# Greasy, Acidic, Basic: Fitting a Minibinder to a Mixed Surface

A loop phenylalanine that directly follows two aspartates gives this site its character: an aromatic surface right beside negative charge. It belongs to a stress responsive alpha-beta barrel domain protein from Verrucomicrobiota. The binder is a 79-residue helical minibinder. Structures and outcomes alike are computed, not measured: a structure prediction model scored each interface, and those scores decide every call on binding below.

Target sequence: MLTHTVIFRTRRADKVALIREGLETLRNIEGVAFFHCGEPAPSPRPVVDDFFDCALVVAFEDDEAGLKRYSEHPIHVKFVEDYLKPAEGKLLVYDIKNFQK

Starting design: MSLYEQLRQIMEEGQAELAAIEADGKQVAKRARELAVTLHERVKAAMRANREQSPEPEVEAMYPALRSLITELALADDQ

Modelled complex:
């Protein structure tokens, strides 16, 4: 399984709504094992980095093949062009696979 | 004061306070963890106060160091 995690830091209220709208369109991409998007859950715990605006988590049972299929999907292409680029957002991306034996 | 200058000041003051805590040598880990909470809240307030501005490039460059300082303080353990 591969898990794809993306953290968006736009830091501007007018740009947050644009990214949030875009993330909800990604929910329509089928063939994923898990999809969740949302906003920070505020925490007083300093180890929690909640200095971001939105995030998504998506998982694929077929690892890199699933990520490629998702990234090339027309909805995802539209997300990049119509939401991500106009928002001028900063990204942090983490891809996670099962531990190797 | 810009977001960059506010975050730089938070980091510099945090580093100075840590140095003072270490020099005093009493309850170092507990006081470091309390400092982490204080710095965390100051960063949140600075970010909130500057929502209407595009981030300066210097903020993105410095943020990992500030995050590392806060995280290391938060995980401080007594020897």
């Amino acid at each position: 399984m591969l898990t794809h995690t993306v953290i968006f830091r736009t830091r501007r209220a007018d740009k947050v709504a644009l990214i949030r709208e875009g993330l909800e369109t990604l929910r329509n991409i089928e063939g994923v094992a898990f999809f969740h998007c949302g906003e920070p859950a505020p925490s007083p715990r300093p180890v929690v980095d909640d200095f971001f605006d939105c995030a998504l988590v998506v998982a694929f049972e077929d690892d890199e093949a699933g990520l490629k299929r998702y990234s090339e999907h027309p909805i995802h292409v539209k997300f990049v062009e119509d939401y991500l680029k106009p928002a001028e957002g900063k990204l942090l991306v983490y891809d996670i696979k099962n531990f190797q034996k | 004061m810009s977001l960059y200058e506010q975050l730089r000041q938070i980091m510099e003051e945090g580093q100075a306070e840590l140095a003072a805590i270490e020099a005093d040598g009493k309850q170092v880990a507990k006081r470091a963890r309390e400092l982490a909470v204080t710095l965390h809240e100051r960063v949140k307030a600075a970010m909130r106060a500057n929502r209407e501005q595009s981030p300066e490039p210097e903020v993105e460059a410095m943020y990992p160091a500030l995050r590392s300082l806060i995280t290391e303080l938060a995980l401080a353990d007594d020897q």

On the target, the phenylalanine is Phe51 and the aspartates are Asp49 and Asp50. Pro46 and Val47 add a greasy patch nearby, while Arg9, Arg11 and Lys90 form a basic edge. The starting design, our first baseline, meets the patch with helices 2 and 4 and the basic edge with helix 3 and Glu60.

## Lys44Asn and Ser54Thr

Binder Lys44, on helix 2, lay against target Phe51. Ser54, on helix 3, made only light contact with Arg11 and Arg12. This candidate changed both.

The Lys44Asn and Ser54Thr substitution is predicted to reduce affinity for the target, by a large margin. The baseline stayed. The model gave no reliable placement for either new side chain. Asparagine is shorter than lysine, so it may have covered Phe51 less well.

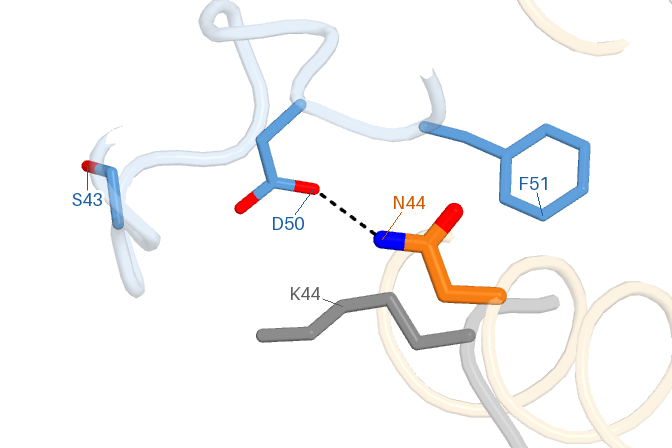
Binder Lys44Asn near target Ser43, Asp50 and Phe51, with the old side chain gray, the new one orange and the target's residues blue. The close-ups each come from a single predicted structure, whose polar contacts are dashed; the discussion ignores those that don't recur across predictions.

## Lys44Leu, Met47Phe, Tyr63Leu and Arg67Lys

Lys44 touched Phe51, and Met47 grazed Arg11. On helix 4, Tyr63 lay against Arg9, Asp49 and Phe51 and hydrogen-bonded to Asp49, while Arg67 contacted Asp49 and hydrogen-bonded to the backbone of Pro46.

In this four-swap variant, the predicted interaction with the target was greatly weakened, so the baseline held. The new contacts could not be read with confidence. One likely cost is at Tyr63, since leucine cannot hydrogen-bond to Asp49 through its side chain.

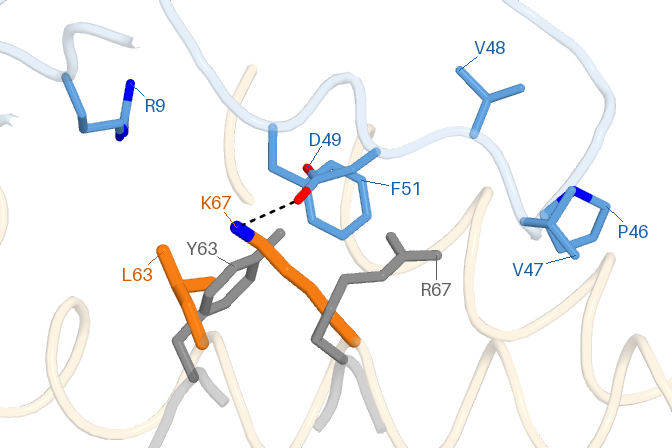
Binder Arg67Lys and Tyr63Leu, with target Arg9, Pro46, Val47, Val48, Asp49 and Phe51.

## Val37Lys, Glu41Ser, Val59Ile and Leu75Met

Val37 sat on Pro46, Glu41 brushed Pro44, and Leu75 covered Val47. Val59, on helix 4, had no lasting contact with the target.

Annotation for the binder: these four swaps are predicted to make it bind the target about as well as before. The baseline was kept. Lys37 still lay on Pro46 and Ile59 reached Phe51, but Ser41 lost its contact and Met75 only grazed Val47. Elsewhere, Lys44 gained Asp50 while Pro55 lost Arg11. These small gains and losses may simply have offset each other.

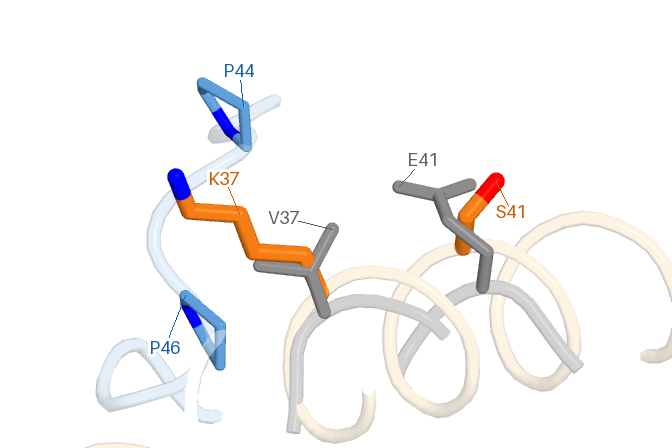
Binder Val37Lys and Glu41Ser beside target Pro44 and Pro46.

## Tyr4Phe, Ala23Glu, Pro55Phe and Ala61Arg

Only one of these positions met the target steadily: Pro55, on helix 3, which touched Arg11. Tyr4 and Ala23 on helix 1, and Ala61 on helix 4, did not.

Here's what the four swaps do to this binder: they lower its predicted affinity, plainly though not drastically. The baseline was unchanged. No new contact was placed reliably, so the cause stays open.

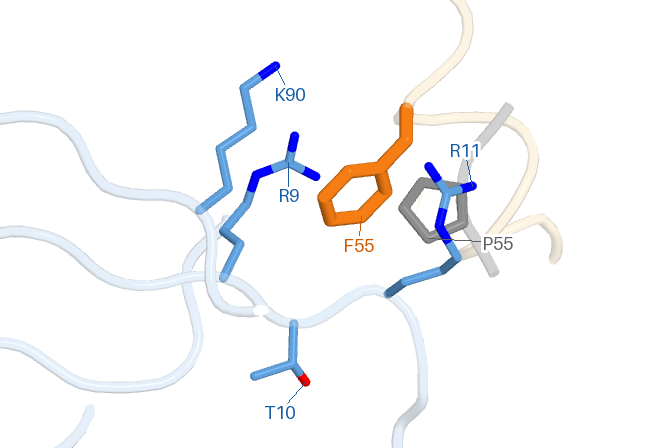
Binder Pro55Phe with target Arg9, Thr10, Arg11 and Lys90.

## Lys44Arg, Gln53Trp, Tyr63Glu and Leu75Val

Lys44 contacted Phe51, Gln53 lightly touched Arg11 and Arg12, Tyr63 bonded to Asp49, and Leu75 covered Val47.

The binder bearing these swaps underperformed the running best by a wide margin in the predictions, and the baseline remained. The model was unsure of all four new side chains. Glu63 would bring negative charge towards Asp49, where repulsion is a reasonable suspicion.

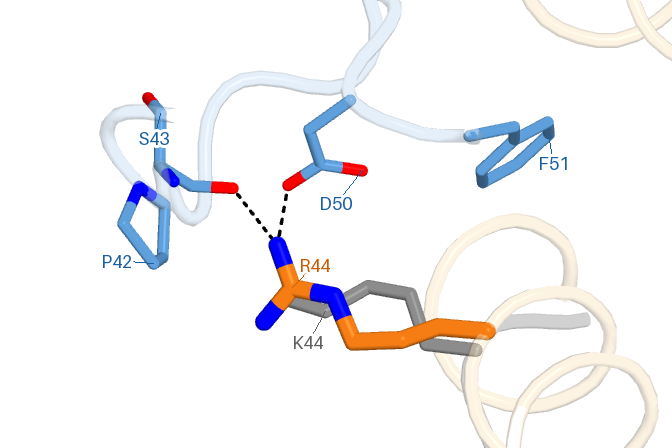
Binder Lys44Arg with target Pro42, Ser43, Asp50 and Phe51.

## Leu3Ala, His40Lys, Lys44Phe and Glu56Asp

Leu3, on helix 1, was away from the target. His40, on helix 2, contacted Pro44, Pro46 and Phe51 and hydrogen-bonded to the backbone of Ser43. Lys44 lay on Phe51, and Glu56, in a loop, grazed Arg11.

The four-swap variant is set against the running best, and its predicted binding to the target is found to be far inferior. The baseline did not move. The new contacts were unresolved. Phe44 gives up a positive charge close to Asp50, which may have hurt.

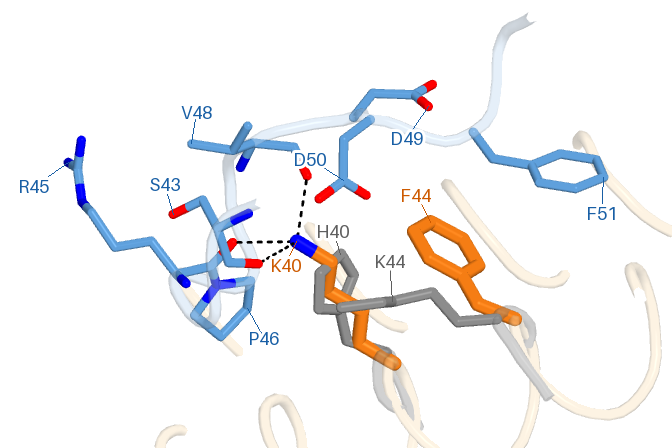
Binder His40Lys and Lys44Phe around target Ser43, Arg45, Pro46, Val48, Asp49, Asp50 and Phe51.

## Leu3Ala and Pro55Phe

Two swaps seen before now came as a pair. Leu3 had no steady target contact; Pro55 touched Arg11.

The Leu3Ala and Pro55Phe substitution is predicted to enhance affinity for the target, by a large margin, and this candidate became the new baseline. Phe55 spread over Arg9, Thr10, Arg11 and Lys90. Binder Arg48 gained a salt bridge with Asp50 and contact with Phe51, and Arg51 hydrogen-bonded to the backbone of Thr10. An aromatic ring is a good partner for positively charged side chains, which probably helped. Ala3 still touched nothing on the target, but the two swaps were not separated.

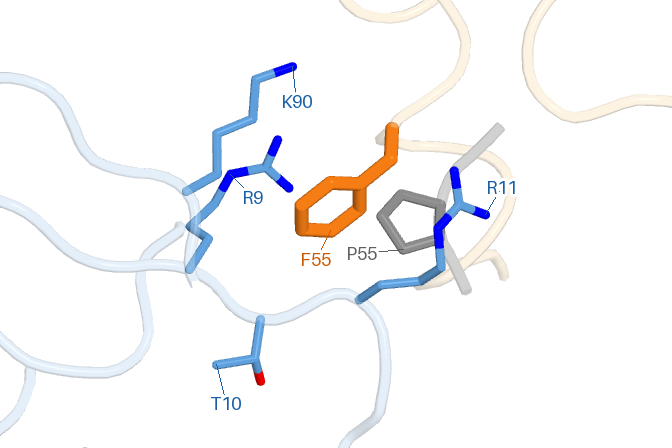
Binder Pro55Phe with target Arg9, Thr10, Arg11 and Lys90.

## Arg48Lys, Glu52Asp, Phe55Asp and Arg67Met

In the new baseline, Arg48 paired with Asp50 and lay on Phe51. Glu52 packed on Arg11 and hydrogen-bonded to it through its own backbone. Phe55 covered the basic edge. Arg67 formed a salt bridge with Asp49 and hydrogen bonds to the backbone of Pro46 and Val47.

In this variant, the predicted interaction with the target was greatly weakened; the baseline stood. Lys48 and Asp52 kept only light contacts, Asp55 met Lys90 alone, and Met67 still touched Asp49 but lost its polar bonds. Methionine's lack of charge probably accounts for part of the loss.

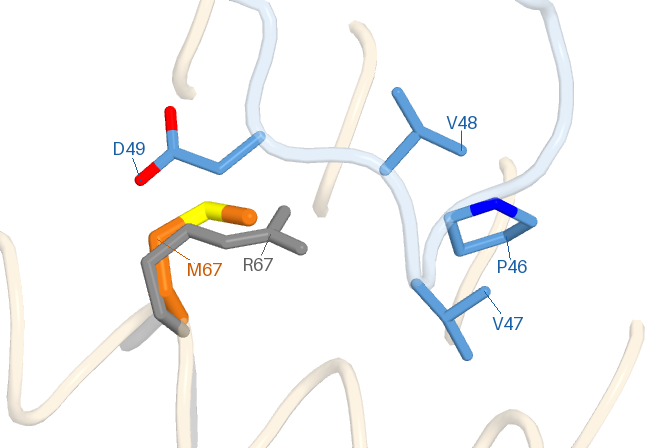
Binder Arg67Met with target Pro46, Val47, Val48 and Asp49.

## Ala36Pro, Met47Arg, Glu60Asp and Arg67Met

Ala36, on helix 2, rested on Pro46, and Met47 on Phe51. Glu60 formed salt bridges with Arg9 and Lys90, and Arg67 held Asp49 and the nearby backbone.

Annotation for the binder: these four swaps are predicted to make it bind the target much worse. The baseline was retained. None of the new side chains was placed dependably. Proline tends to disrupt helices, so Ala36Pro may have disturbed helix 2.

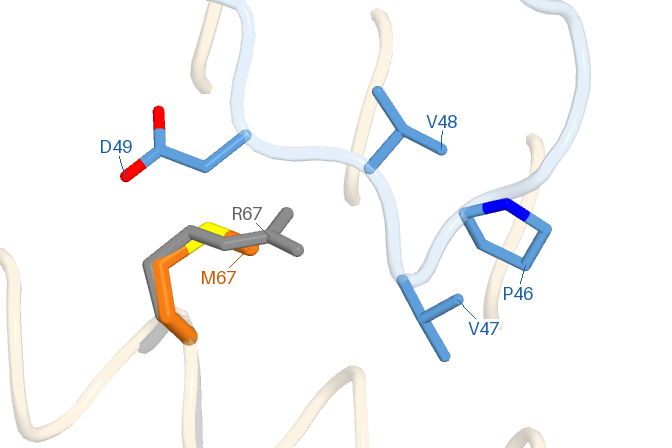
Binder Arg67Met in this candidate, with target Pro46, Val47, Val48 and Asp49.

## Lys44Asn and Arg51Tyr

Lys44 now formed a salt bridge with Asp50. Arg51, on helix 3, formed one with Asp53, hydrogen-bonded to Thr10 and to the backbone of Thr10 and Arg11, and lay against Arg11, Arg12 and Ala13.

Here's what the pair does to this binder: it lowers predicted affinity sharply. The baseline persisted. Asn44 kept a hydrogen bond to Asp50, and Tyr51 kept bonds to Asp53 and the Thr10 backbone while touching Ala13 and Phe51. Both swaps nonetheless removed positive charge facing an aspartate, a likely weakness.

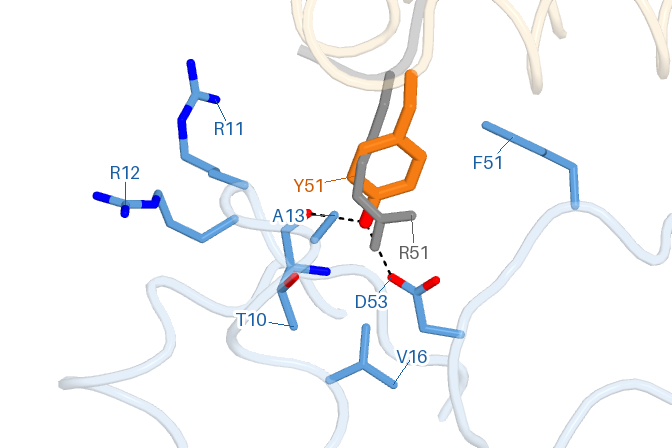
Binder Arg51Tyr among target Thr10, Arg11, Arg12, Ala13, Val16, Phe51 and Asp53.

## His40Lys, Glu52Asp, Phe55Asp and Arg67Met

His40 now touched only Pro46. Glu52 held Arg11, Phe55 covered the basic edge, and Arg67 gripped Asp49 and the backbone beside it.

The binder bearing these swaps fell far short of the running best in the predictions, and the baseline carried on. Lys40 did hydrogen-bond to the backbone of Pro46 and Val48. But Asp52 only grazed Arg11, Asp55 reached just Arg11 and Lys90, and Met67 kept only its packing on Asp49. Aspartate is much smaller than phenylalanine, so it probably left the basic edge less covered.

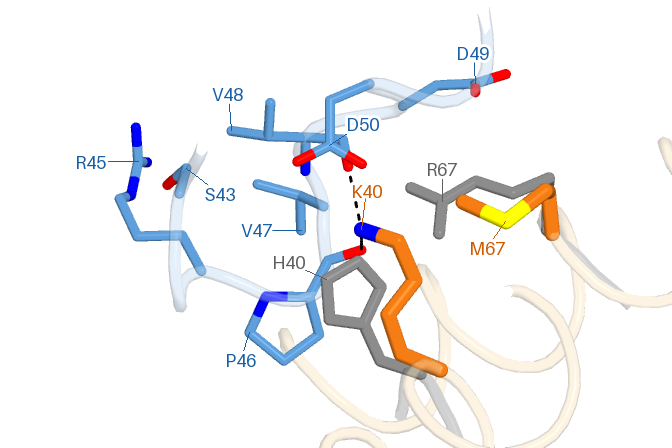
Binder His40Lys and Arg67Met with target Ser43, Arg45, Pro46, Val47, Val48, Asp49 and Asp50.

## Lys44Gln, Met47Trp, Arg51Asp and Phe55Thr

Lys44 paired with Asp50, Met47 lay on Phe51, Arg51 paired with Asp53, and Phe55 covered the basic edge.

This variant is set against the running best, and its predicted binding to the target is found to be far inferior. The baseline was not replaced. The new contacts were too uncertain to interpret. Asp51 would put negative charge where a positive one had faced Asp53, a probable source of repulsion.

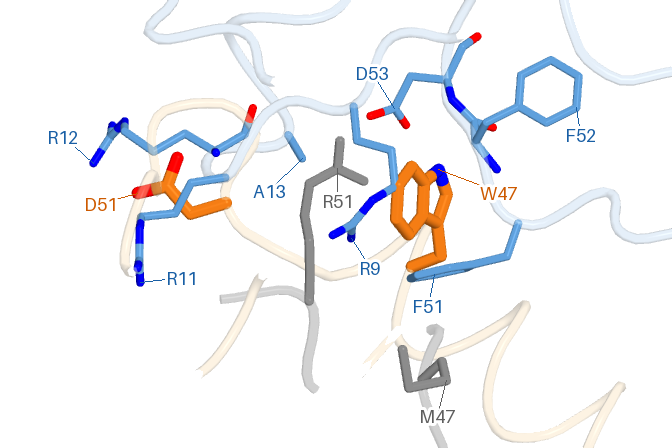
Binder Arg51Asp and Met47Trp, laid onto the earlier design's pose, with target Arg9, Arg11, Arg12, Ala13, Phe51, Phe52 and Asp53.

## Ala36Tyr and His40Asp

Both old residues, on helix 2, rested on Pro46.

The Ala36Tyr and His40Asp substitution is predicted to reduce affinity for the target, again by a large margin, leaving the baseline in place. The model settled on no clear position for either side chain. Tyrosine is far bulkier than alanine and may not have fitted beside Pro46.

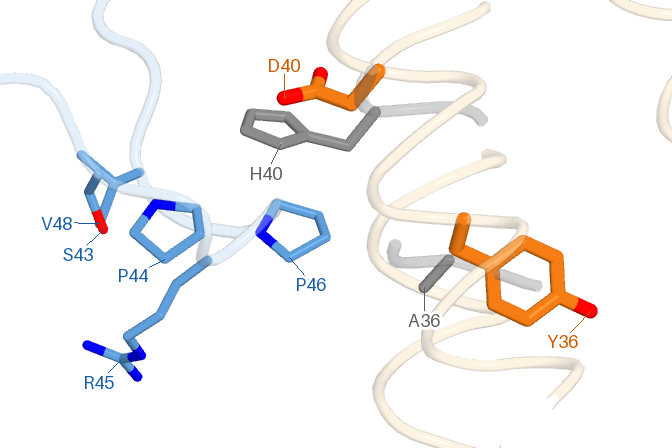
Binder His40Asp and Ala36Tyr with target Ser43, Pro44, Arg45, Pro46 and Val48.

## Ala36Asn and Glu41Arg

Ala36 rested on Pro46, while Glu41 only grazed Pro44.

In this variant, the predicted interaction with the target was much weakened, and the baseline survived. Asn36 still touched Pro46, but Arg41 found no steady partner. Val37 and Ala74 came off Pro46, and Leu75 came off Val47. A polar asparagine probably suits this greasy patch less well than alanine.

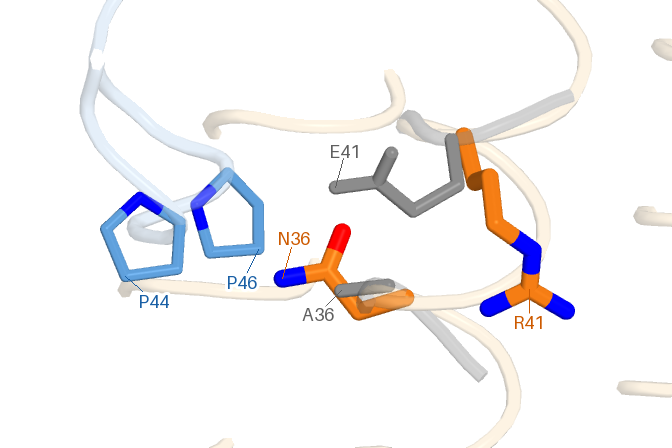
Binder Ala36Asn and Glu41Arg beside target Pro44 and Pro46.

## Lys44Phe, Arg48Leu, Ser54Met and Arg67Gly

Lys44 and Arg48 both paired with Asp50, and Arg48 also lay on Phe51. Ser54 hydrogen-bonded to Arg9 and touched Phe51. Arg67 held Asp49 and the backbone of Pro46 and Val47.

Annotation for the binder: these four swaps are predicted to make it bind the target far worse. The baseline endured. No replacement contacts were resolved. Three of the swaps removed positive charge near Asp49 and Asp50, which likely mattered.

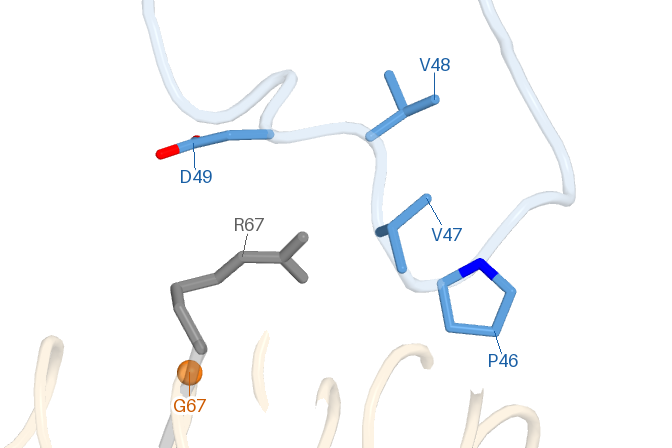
Binder Arg67Gly with target Pro46, Val47, Val48 and Asp49.

## Met47Leu, Ile70Tyr, Ala74Leu and Leu75Met

This candidate altered only greasy positions. Met47 lay on Phe51, Ile70 and Ala74 on Pro46, and Leu75 on Val47.

Here's what the set does to this binder: it lowers predicted affinity by a wide margin. The baseline was untouched. Leu47 and Tyr70 kept their partners, but Leu74 made only light contact with Pro46 and Val47, and Met75 lost Val47. The added bulk at positions 70 and 74 may have upset a close fit.

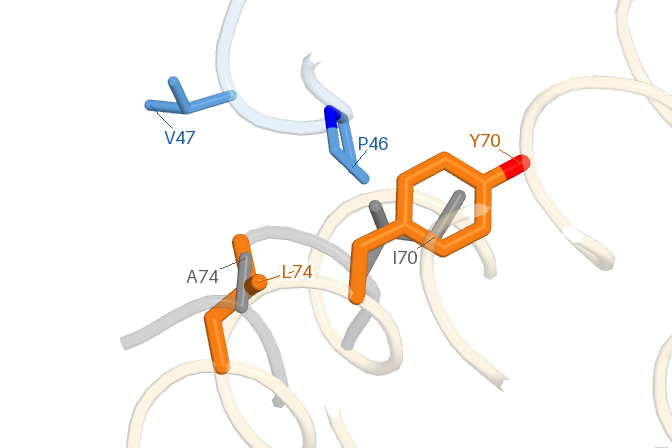
Binder Ala74Leu and Ile70Tyr with target Pro46 and Val47.

## Val37Leu, Arg51Gln, Glu52Gln and Ser54Asp

Val37 sat on Pro46, Arg51 paired with Asp53, Glu52 held Arg11, and Ser54 hydrogen-bonded to Arg9.

The binder bearing these swaps trailed the running best badly in the predictions, so the baseline stayed put. The model offered no trustworthy new contacts. Gln51 is neutral and cannot form the salt bridge with Asp53, one plausible cause.

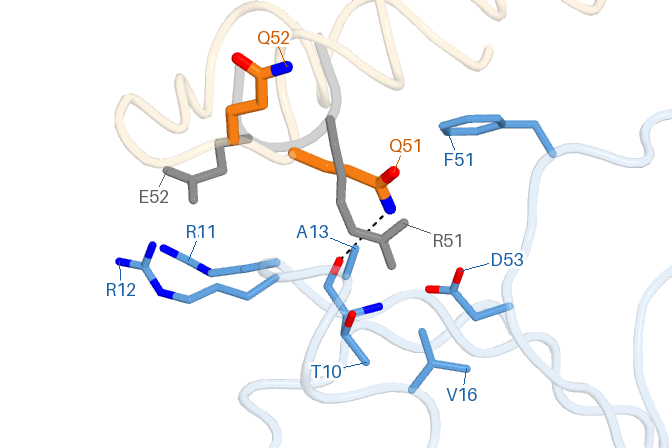
Binder Arg51Gln and Glu52Gln with target Thr10, Arg11, Arg12, Ala13, Val16, Phe51 and Asp53.

## His40Arg, Ala46Thr, Ser54Thr and Met62Leu

His40 rested on Pro46, and Ser54 hydrogen-bonded to Arg9 and touched Phe51. Ala46, on helix 2, and Met62, on helix 4, had no steady target contact.

This variant is set against the running best, and its predicted binding to the target is found to be clearly superior. It became the new baseline. Arg40 formed a salt bridge with Asp50, hydrogen-bonded to the backbone of Ser43 and Val48, and lay against Arg45 and Pro46. Thr54 kept its bond to Arg9, Thr46 and Leu62 still touched nothing, and Arg48 lost its salt bridge with Asp50. Arginine's length and positive charge probably explain the new contacts, though the four swaps were never tested apart.

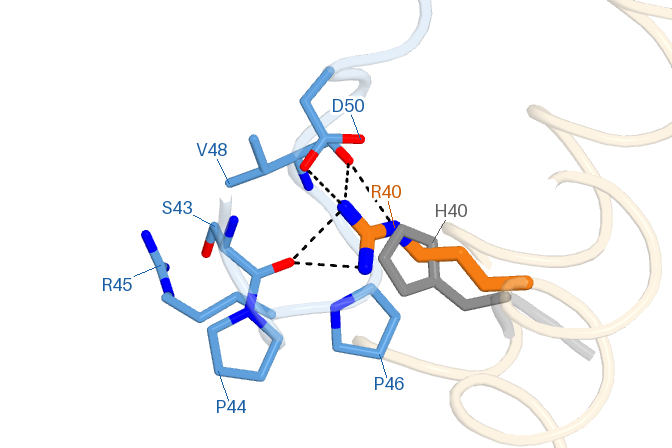
Binder His40Arg with target Ser43, Pro44, Arg45, Pro46, Val48 and Asp50.

## The best design

That last candidate is the overall best, predicted to bind far better than the starting design. It carries Leu3Ala, His40Arg, Ala46Thr, Ser54Thr, Pro55Phe and Met62Leu.

Final design: MSAYEQLRQIMEEGQAELAAIEADGKQVAKRARELAVTLRERVKATMRANREQTFEPEVEALYPALRSLITELALADDQ

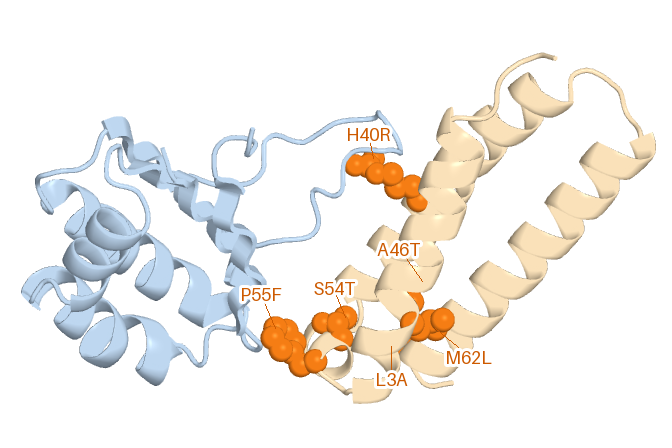
The whole final complex, with the target pale blue, the binder pale orange and the side chains that differ from the start shown as orange spheres.

## What this target wants from a binder

The predictions favor a binder that matches each part of this mixed surface in kind. Against the basic edge of Arg9, Thr10, Arg11 and Lys90, they favor a broad aromatic at position 55. Phenylalanine there came with a large gain beside Leu3Ala, yet with a loss in a different set of four, so its neighbors matter. Aspartate and threonine appeared only in losing sets. Glu52 and Glu60 complement the same edge, and sets that altered them also lost.

Against the acidic residues, the predictions favor positive side chains: Arg67 at Asp49, Lys44 and Arg40 at Asp50, and Arg51 at Asp53. Charge alone may not be enough, because sets with Arg44, Lys67 or Lys40 lost too, though always with other swaps aboard. Tyr63, which hydrogen-bonds to Asp49, also looks worth keeping.

Around Pro46 and Val47, small or medium greasy side chains are favored: Ala36, Val37, Ile70, Ala74 and Leu75. Proline, tyrosine and asparagine at 36 all appeared in losing sets, whereas lysine at 37 was tolerated in one neutral set. Met47 suits Phe51, and no replacement tried there came out ahead.

What to avoid, on these predictions, is negative charge facing the aspartates, lost positive charge at 51 and 67, and polar or oversized residues at 36. Since most swaps were tested in groups, these are leanings rather than proven rules for any single position.